User: A tyrosine on one of the target's helices, with hydrophobic side chains and glutamates nearby, marks this site. The target is a DUF402 domain-containing protein from Chryseomicrobium, and the design is an 81-residue minibinder.

Target sequence: MTTLTIKSFKHPDILHYEWQTTFLAETDDYLVVSSKAGRQLTHYTRGAVFTVPHDSIEIFMKDQWFSASFDVVDDQIVSAYCNIAHPPVFLENEVHFVDYDVDYVKRPETGWQVVDEDEFLENSIRYGYSEELKVRVYKELHDLIQHVENKTFPFNEDFLETIR

Starting binder: QEEDEELRDFFAFLKYLLARLEDGTLVRSDVIFLVFVLKVYGGFDAEDDEDDEEEFDEFGFTEEQRELLRQLRRALIRREQ

The predicted pose of the binder on its target:
Amino acid sequence: MTTLTIKSFKHPDILHYEWQTTFLAETDDYLVVSSKAGRQLTHYTRGAVFTVPHDSIEIFMKDQWFSASFDVVDDQIVSAYCNIAHPPVFLENEVHFVDYDVDYVKRPETGWQVVDEDEFLENSIRYGYSEELKVRVYKELHDLIQHVENKTFPFNEDFLETIR
Amino acid sequence: QEEDEELRDFFAFLKYLLARLEDGTLVRSDVIFLVFVLKVYGGFDAEDDEDDEEEFDEFGFTEEQRELLRQLRRALIRREQ
């Protein structure tokens, strides 16, 4: 079992979150990891540690600006959390990426929603996002929303059956 | 400049989406996207005053770009009625 430490950053290089995962699969296009219920999520921005109560399967796209995390309970996907982020950098046993605040989230009680628009606006000022960077985030969000709508990887049934 | 070119391409895409909104062929994913873009620039709020001629001025857009954003906002609000 290969352990990978995931580190997310705020623009351009401010360490934000850290958590432990288990390597599952890798292709030229993506990385798949699992993370266990009871894992500790270190939140450097708040100076806190959280315990995550659900097993998750997490996918990091290598050439697209998103990651997807699927929470699995009793062999069912109960929620999905997709984060707009720069494609990761792979180091020995670590995966690093810059988080651009905007999330596309599905919860049991709601359909898919874009969330954290206010955080994106606030951080665009705080961390100095250029207009070019913001436009890139918009483009990548649009593409993510279309992946979900069109059920293309990782939202296609063939893949989802393999992780639940 | 490359930055100006990407911004122009982005606004060309928004113009395409306005046409789809006006002819009734805009897909749900594009509606979600447009609402997000307008929220970021402060132009889509349920209680917003339609009379604000100076919306979008603070972002360095050309007058053509600002007018496109105003048109998108009006069309989305009209759709919700």
């Amino acid at each position: 079992m290969t352990t990978l430490t995931i580190k997310s950053f705020k623009h351009p290089d401010i360490l934000h979150y850290e958590w432990q995962t288990t390597f599952l699969a890798e292709t030229d296009d993506y990385l798949v990891v699992s993370s266990k219920a009871g894992r500790q999520l270190t939140h450097y921005t708040r100076g806190a540690v959280f315990t995550v109560p659900h097993d998750s399967i997490e996918i990091f796209m290598k050439d697209q600006w998103f990651s997807a995390s699927f929470d699995v309970v009793d062999d069912q996907i109960v929620s999905a959390y997709c984060n707009i982020a720069h494609p990761p950098v792979f180091l020995e046993n670590e995966v690093h990426f810059v988080d651009y605040d905007v999330d596309y989230v599905k919860r049991p009680e709601t359909g898919w929603q874009v969330v954290d628009e206010d955080e994106f606006l606030e951080n665009s000022i705080r961390y100095g996002y250029s207009e070019e960077l913001k436009v890139r985030v918009y483009k990548e969000l649009h593409d993510l929303i279309q992946h979900v709508e069109n059920k293309t990887f990782p939202f296609n049934e063939d893949f989802l059956e393999t992780i639940r | 400049q490359e930055e100006d070119e990407e911004l122009r391409d982005f606004f060309a895409f928004l113009k395409y989406l306005l046409a789809r909104l006006e002819d009734g062929t805009l897909v749900r994913s594009d509606v979600i996207f447009l609402v997000f873009v307008l929220k970021v620039y402060g132009g889509f709020d349920a209680e917003d005053d339609e009379d604000d001629e100076e919306e979008f001025d603070e972002f360095g857009f050309t007058e053509e770009q600002r007018e496109l954003l105003r048109q998108l906002r009006r069309a989305l609000i009209r759709r919700e009625q």

How do they meet?

Expert: All structures and binding effects here are computed, and none is measured. That tyrosine, Tyr138, touches the binder's Phe10 in helix 1, Phe33, Phe36 and Val40 in helix 2, and Tyr41 just beyond. Every edit is in the binder, and every residue numbered above 100 is the target's. The starting binder serves as the working design until a variant beats it.

User: What does Glu6His + Arg28Leu + Asp30Leu + Phe36Ile do?

Expert: It is predicted to weaken binding greatly, leaving no reliable placement on the target. It removes Arg28's salt bridge to Glu149, Asp30's hydrogen bond to His142, and the Phe36 ring that lies against Val102, Val114, Glu117, Tyr138 and Leu141. Any of these losses could matter.

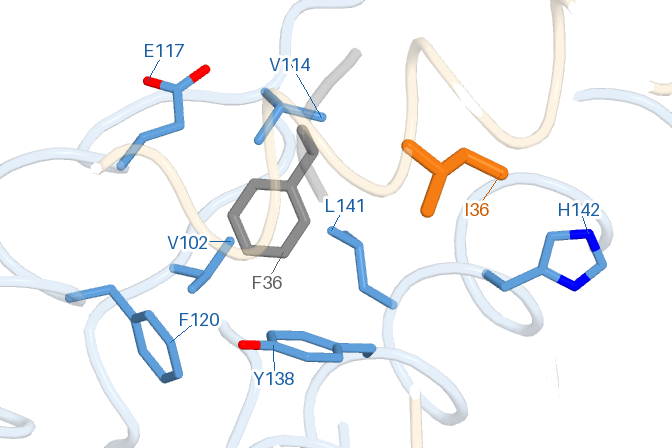
Phe36Ile is laid onto the earlier pose near Val102, Tyr138 and Leu141, with the old side chain gray, the new one orange and target residues blue. Each close-up shows one of several predicted models, with close polar atoms joined by dashes; the text goes by what most predictions agree on, which may be fewer bonds.

User: And Glu3His + Arg28Ala + Asp30Lys + Phe61Tyr?

Expert: This is predicted to be harmful, and its pose is uncertain. Replacing Glu3 removes a like charge beside Glu132, but alanine cannot bridge to Glu149, and lysine cannot accept a hydrogen bond from His142. Phe61 only grazes Glu131.

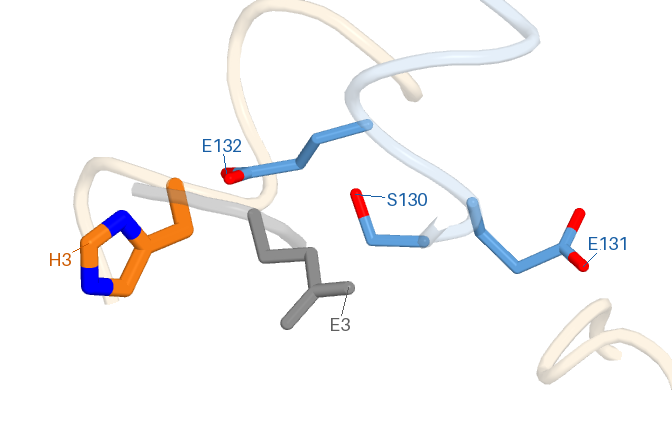
Glu3His is shown beside Ser130, Glu131 and Glu132.

User: What about Lys39Phe + Arg79Tyr?

Expert: The pair is predicted to boost binding greatly and becomes the working design. In helix 2, Lys39's salt bridge to Glu117 gives way to a ring resting on Glu117, Asp118 and Leu121. Nearby, Phe36 trades Val114 for Phe120, Ser29 reaches Ile145, and Arg28 hydrogen-bonds to Tyr104. Broader packing may explain the gain, since position 79 has no lasting contact, but neither edit is tested alone.

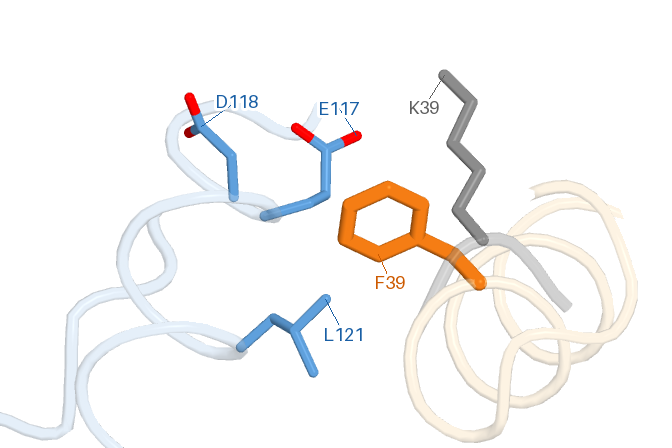
Lys39Phe is shown with Glu117, Asp118 and Leu121.

User: How does Glu6Asp + Leu7Gly + Arg28His + Phe59Trp fare?

Expert: It is expected to be a much weaker binder, with no dependable pose. Histidine is probably too short and too weakly charged to replace Arg28 at Tyr104 and Glu149, and glycine may loosen helix 1. Contacts from Glu6 to Arg136 and Phe59 to Glu131 are also at stake.

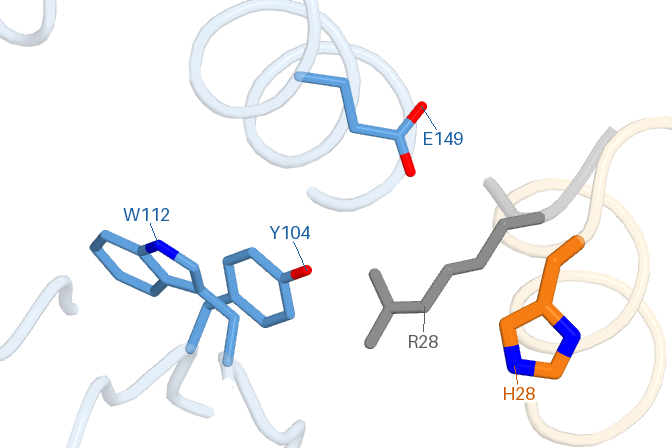
Arg28His is overlaid on the earlier pose near Tyr104, Trp112 and Glu149.

User: And Ile32Val + Glu80Leu?

Expert: These edits are predicted to be harmless but no improvement, so the working design stays. Valine, though smaller, still touches Ile145 from helix 2, and position 80 stays off the target.

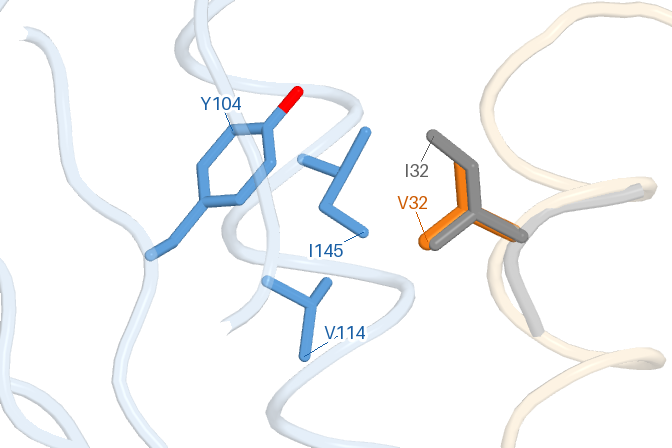
Ile32Val is shown near Tyr104, Val114 and Ile145.

User: What of Leu7Val + Phe33Leu + Phe36Met + Val40Leu?

Expert: The set is predicted to destabilize the complex severely, and no trustworthy pose emerges. Three neighbors of Tyr138 change together, two losing their rings. The new side chains remain hydrophobic, which suggests that shape matters too.

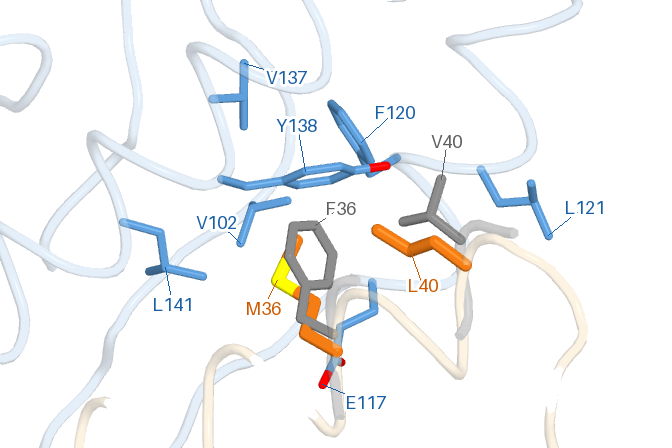
Phe36Met and Val40Leu are shown near Phe120, Tyr138 and Leu141.

User: And Leu7Val + Asp30Tyr + Tyr41His + Phe59Asn?

Expert: Together they are predicted to diminish binding sharply, leaving the placement unresolved. Tyr41 hydrogen-bonds to Glu131 and Tyr138, a span histidine may not cover. Asp30's bond to His142 and Phe59's contact with Glu131 are disturbed as well.

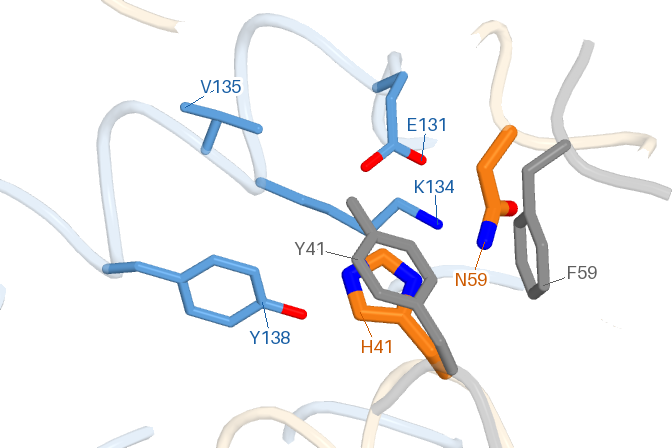
Tyr41His and Phe59Asn are shown near Glu131, Lys134, Val135 and Tyr138.

User: What happens with Glu3Arg + Phe39Pro?

Expert: This is predicted to be very harmful, with no settled pose. Arginine might suit nearby Glu132, but proline removes the ring covering Glu117, Asp118 and Leu121 and could distort helix 2.

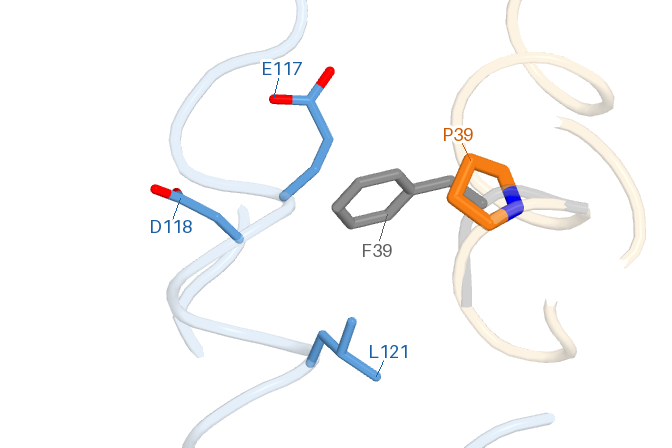
Phe39Pro is placed on the earlier pose beside Glu117, Asp118 and Leu121.

User: And Phe13Lys + Asp30Gly + Ile32Leu + Phe33Lys?

Expert: A much weaker binder is expected, and its position is uncertain. His142 loses three partners: the rings of Phe13 and Phe33 and the hydrogen bond from Asp30. Lysine at 33 would also put a charge beside Tyr138, probably a poor substitute for aromatic packing.

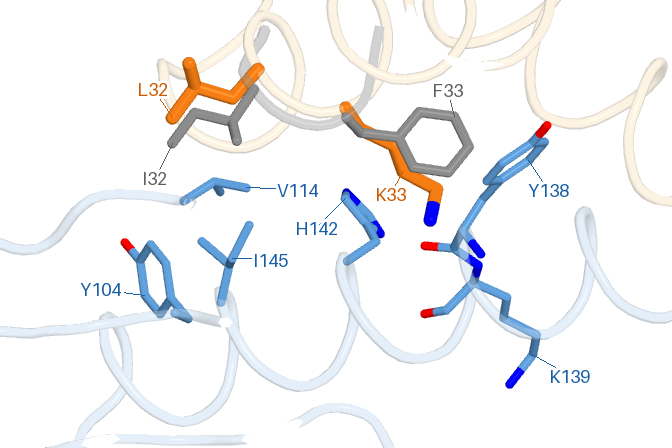
Ile32Leu and Phe33Lys are laid onto the earlier pose near Tyr138, His142 and Ile145.

User: How about Leu7Tyr + Phe33Tyr + Phe59Tyr + Phe61Tyr?

Expert: These are predicted to weaken binding markedly, without a credible pose. Phe33 sits against Tyr138 and His142, where an added hydroxyl may not fit. The other three positions lie near Glu131, so crowding there is also possible.

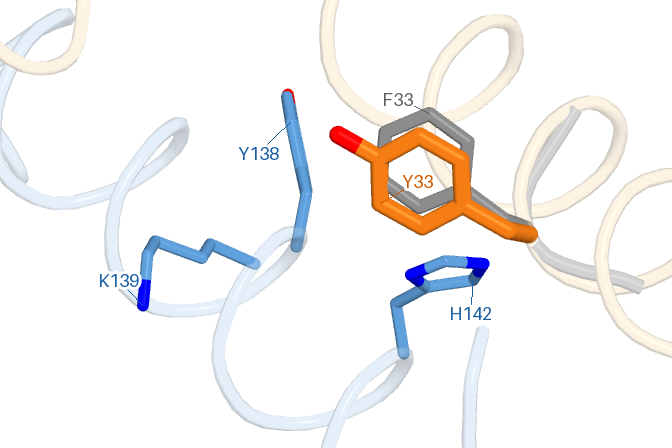
Phe33Tyr is overlaid on the earlier pose beside Tyr138, Lys139 and His142.

User: And Leu7Ile + Tyr16Glu + Arg28Lys + Phe59Tyr?

Expert: This variant is predicted to strengthen binding and becomes the working design. Ile7 in helix 1 nestles against Glu131, Glu132 and Val135, which leucine only brushes. Lys28 loses the bond to Tyr104 but keeps the Glu149 salt bridge, Tyr59 still meets Glu131, and position 16 has no steady contact. Closer packing may help, though no edit is isolated.

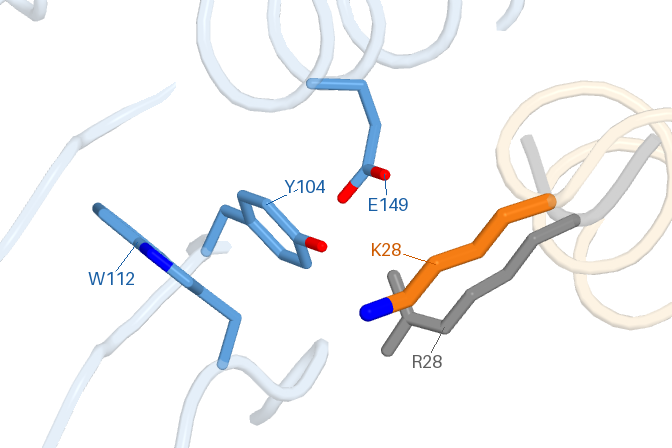
Arg28Lys is shown with Tyr104, Trp112 and Glu149.

User: What does Asp4Ser + Leu18Lys + Val40Asn + Ala46Pro do?

Expert: It is predicted to be helpful, and all four edits enter the working design. Near the binder's N-terminus, Ser4 hydrogen-bonds to Glu132, plausibly relieving the repulsion from aspartate. Asn40 keeps valine's contacts with Phe120 and Tyr138, while positions 18 and 46 stay off the target. Glu6 also gains contact with Glu132, and Ser29 with His142. The credit cannot be divided among the edits.

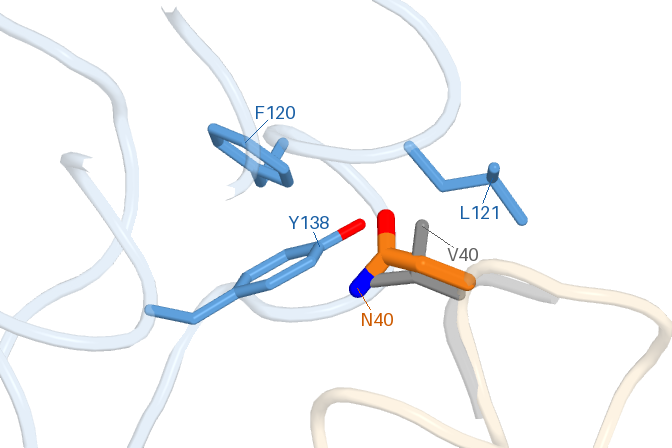
Val40Asn is shown with Phe120, Leu121 and Tyr138.

User: And Glu6Tyr + Tyr41Arg?

Expert: The pair is predicted to destabilize the complex greatly. Tyr6 adds contact with Val135 and Arg41 forms a salt bridge to Glu131, but Tyr41's packing and hydrogen bond with Tyr138 disappear. The binder shifts, costing Ser4 and Ile7 their packing against Glu132. The new contacts apparently cannot compensate.

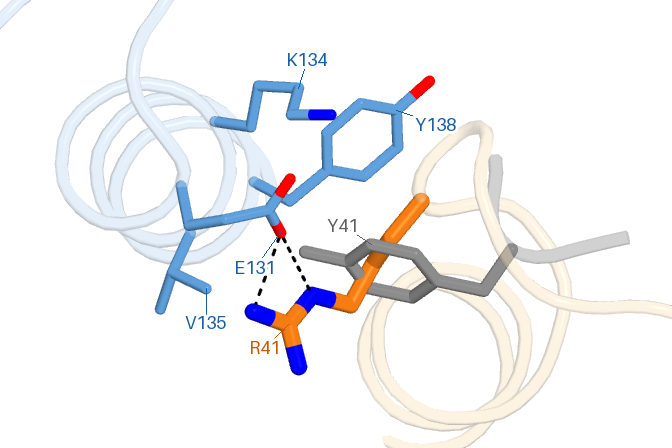
Tyr41Arg is shown near Glu131, Lys134, Val135 and Tyr138.

User: What about Phe13Tyr + Lys28Ser + Ser29Thr + Phe36Val?

Expert: This is predicted to diminish binding severely, with no clear placement. Serine cannot form the Glu149 salt bridge, and valine probably underfills Phe36's space among Val102, Phe120, Tyr138 and Leu141. Two neighbors of His142, Phe13 and Ser29, also change.

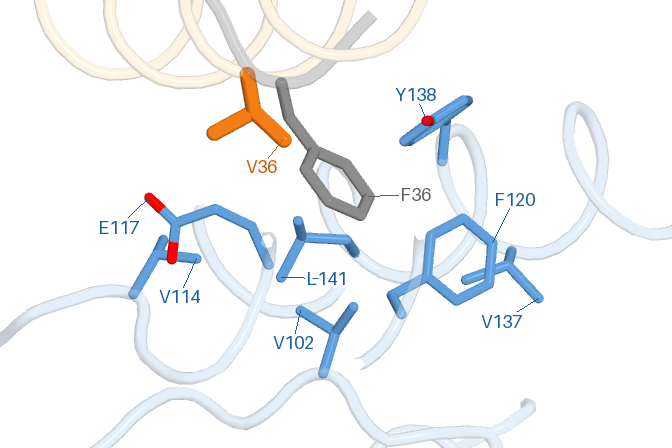
Phe36Val is shown near Val102, Phe120, Tyr138 and Leu141.

User: And Ile7Leu + Lys28Arg + Phe36Tyr + Tyr41Arg?

Expert: The combination is expected to be a far weaker binder. Tyr36 hydrogen-bonds to Asp116 but leaves Val102, Glu117 and Phe120. Arg41 forms salt bridges with Asp116 and Asp118 while leaving Glu131, as Leu7 does too, and Phe39 loses all its packing. Although Arg28 regains Tyr104, the polar gains seem not to repay the lost packing.

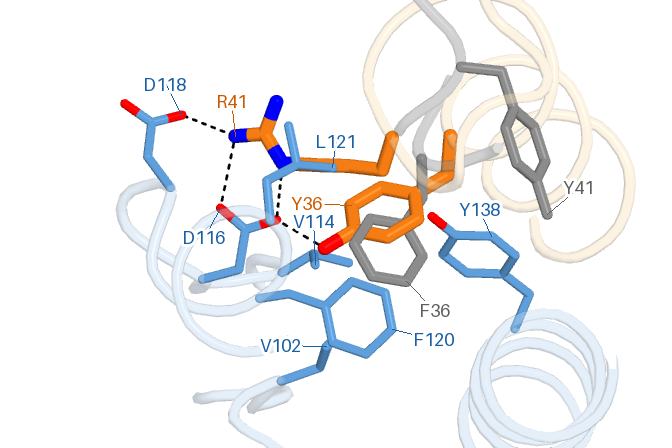
Phe36Tyr and Tyr41Arg are shown near Asp116, Asp118, Phe120 and Tyr138.

User: How does Ser29Ala + Phe36Met + Asp49Pro + Ile77Arg compare?

Expert: It is predicted to weaken binding. Ala29 cannot keep serine's hydrogen bond to His142. Met36 retains most of the ring's contacts but loses Glu117, while Phe39 slips off Asp118 and Leu121 and Tyr41 loses its bond to Tyr138. Methionine may support these neighbors less well. Positions 49 and 77 have no steady target contact.

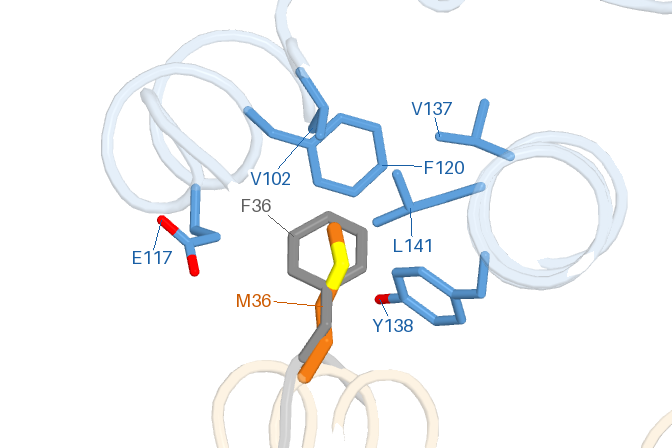
Phe36Met is shown near Val102, Glu117, Phe120, Tyr138 and Leu141.

User: And Glu6Val + Phe10Val + Ser29His + Phe36Trp?

Expert: These edits are predicted to be highly harmful, and the pose is unreliable. Valine shrinks Phe10, which covers Val135 and Tyr138, while tryptophan may overfill position 36. Contacts with Glu132 and His142 are also at stake, so the cause is unclear.

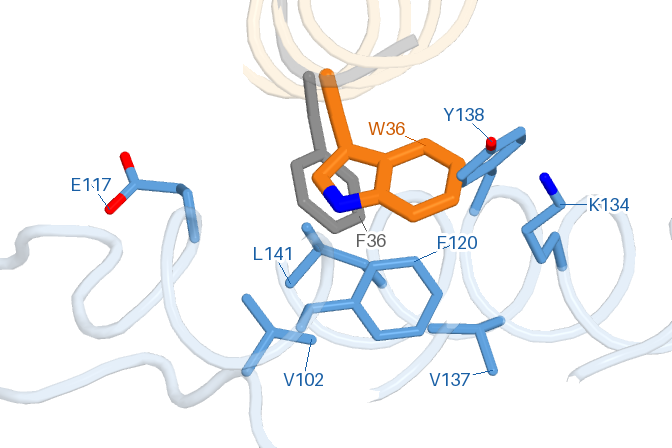
Phe36Trp is laid onto the earlier pose near Phe120, Tyr138 and Leu141.

User: What about Glu6Asp + Ser29His?

Expert: The pair is predicted to diminish binding. The shorter Asp6 leaves Glu132 and only skims Val135. His29 reaches Gln146 and hydrogen-bonds to Glu149, but Ser29's bond to His142 and Lys28's salt bridge both vanish. Histidine may be competing with lysine for Glu149.

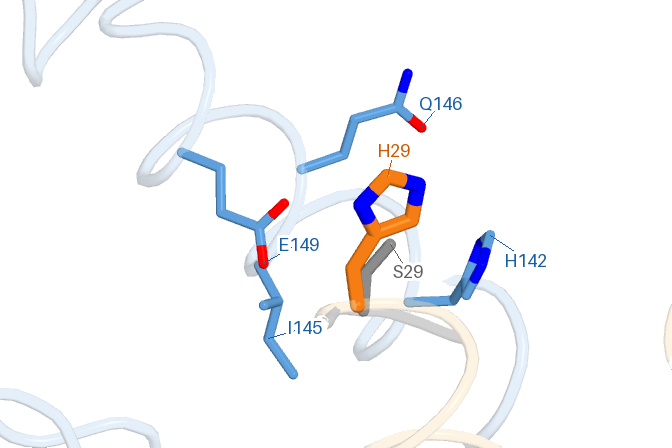
Ser29His is shown with His142, Ile145, Gln146 and Glu149.

User: Which design comes out best?

Expert: The working design, which is expected to be a far stronger binder than the start and has a confidently modelled interface. It carries Asp4Ser + Leu7Ile + Tyr16Glu + Leu18Lys + Arg28Lys + Lys39Phe + Val40Asn + Ala46Pro + Phe59Tyr + Arg79Tyr.

Final binder: QEESEEIRDFFAFLKELKARLEDGTLVKSDVIFLVFVLFNYGGFDPEDDEDDEEEFDEYGFTEEQRELLRQLRRALIRYEQ

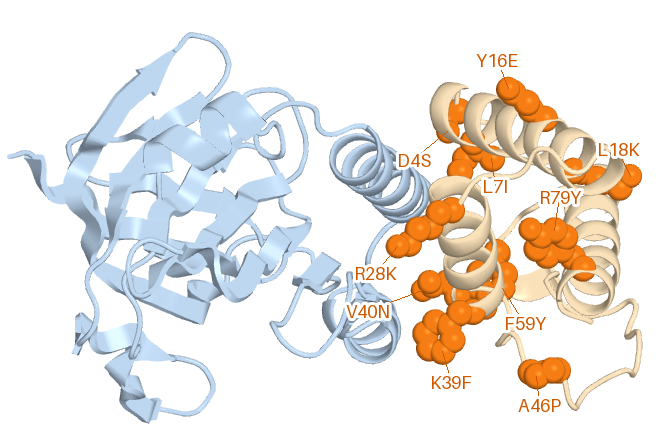
The whole final complex shows the target in pale blue, the binder in pale orange and side chains that differ from the start as orange spheres.

User: What does this target want from a binder?

Expert: The predictions favor aromatic packing around Tyr138 and His142, from binder Phe10, Phe13, Phe33 and Phe36, with Tyr41 hydrogen-bonding to Glu131 and Tyr138. They also favor Phe39 over Glu117, Asp118 and Leu121. At one edge, they favor lysine or arginine at 28 for Glu149, with small polar Ser29 and Asp30 for His142. At the other, they favor Ile7 against Val135 and uncharged Ser4 beside Glu132. Position 32 tolerates valine, and 40 accepts asparagine.

Since edits come in groups, these preferences are inferences. The predictions argue against replacing Phe33, Phe36 or Tyr41, putting proline at 39, dropping the positive charge at 28, or buying new salt bridges at the cost of central packing.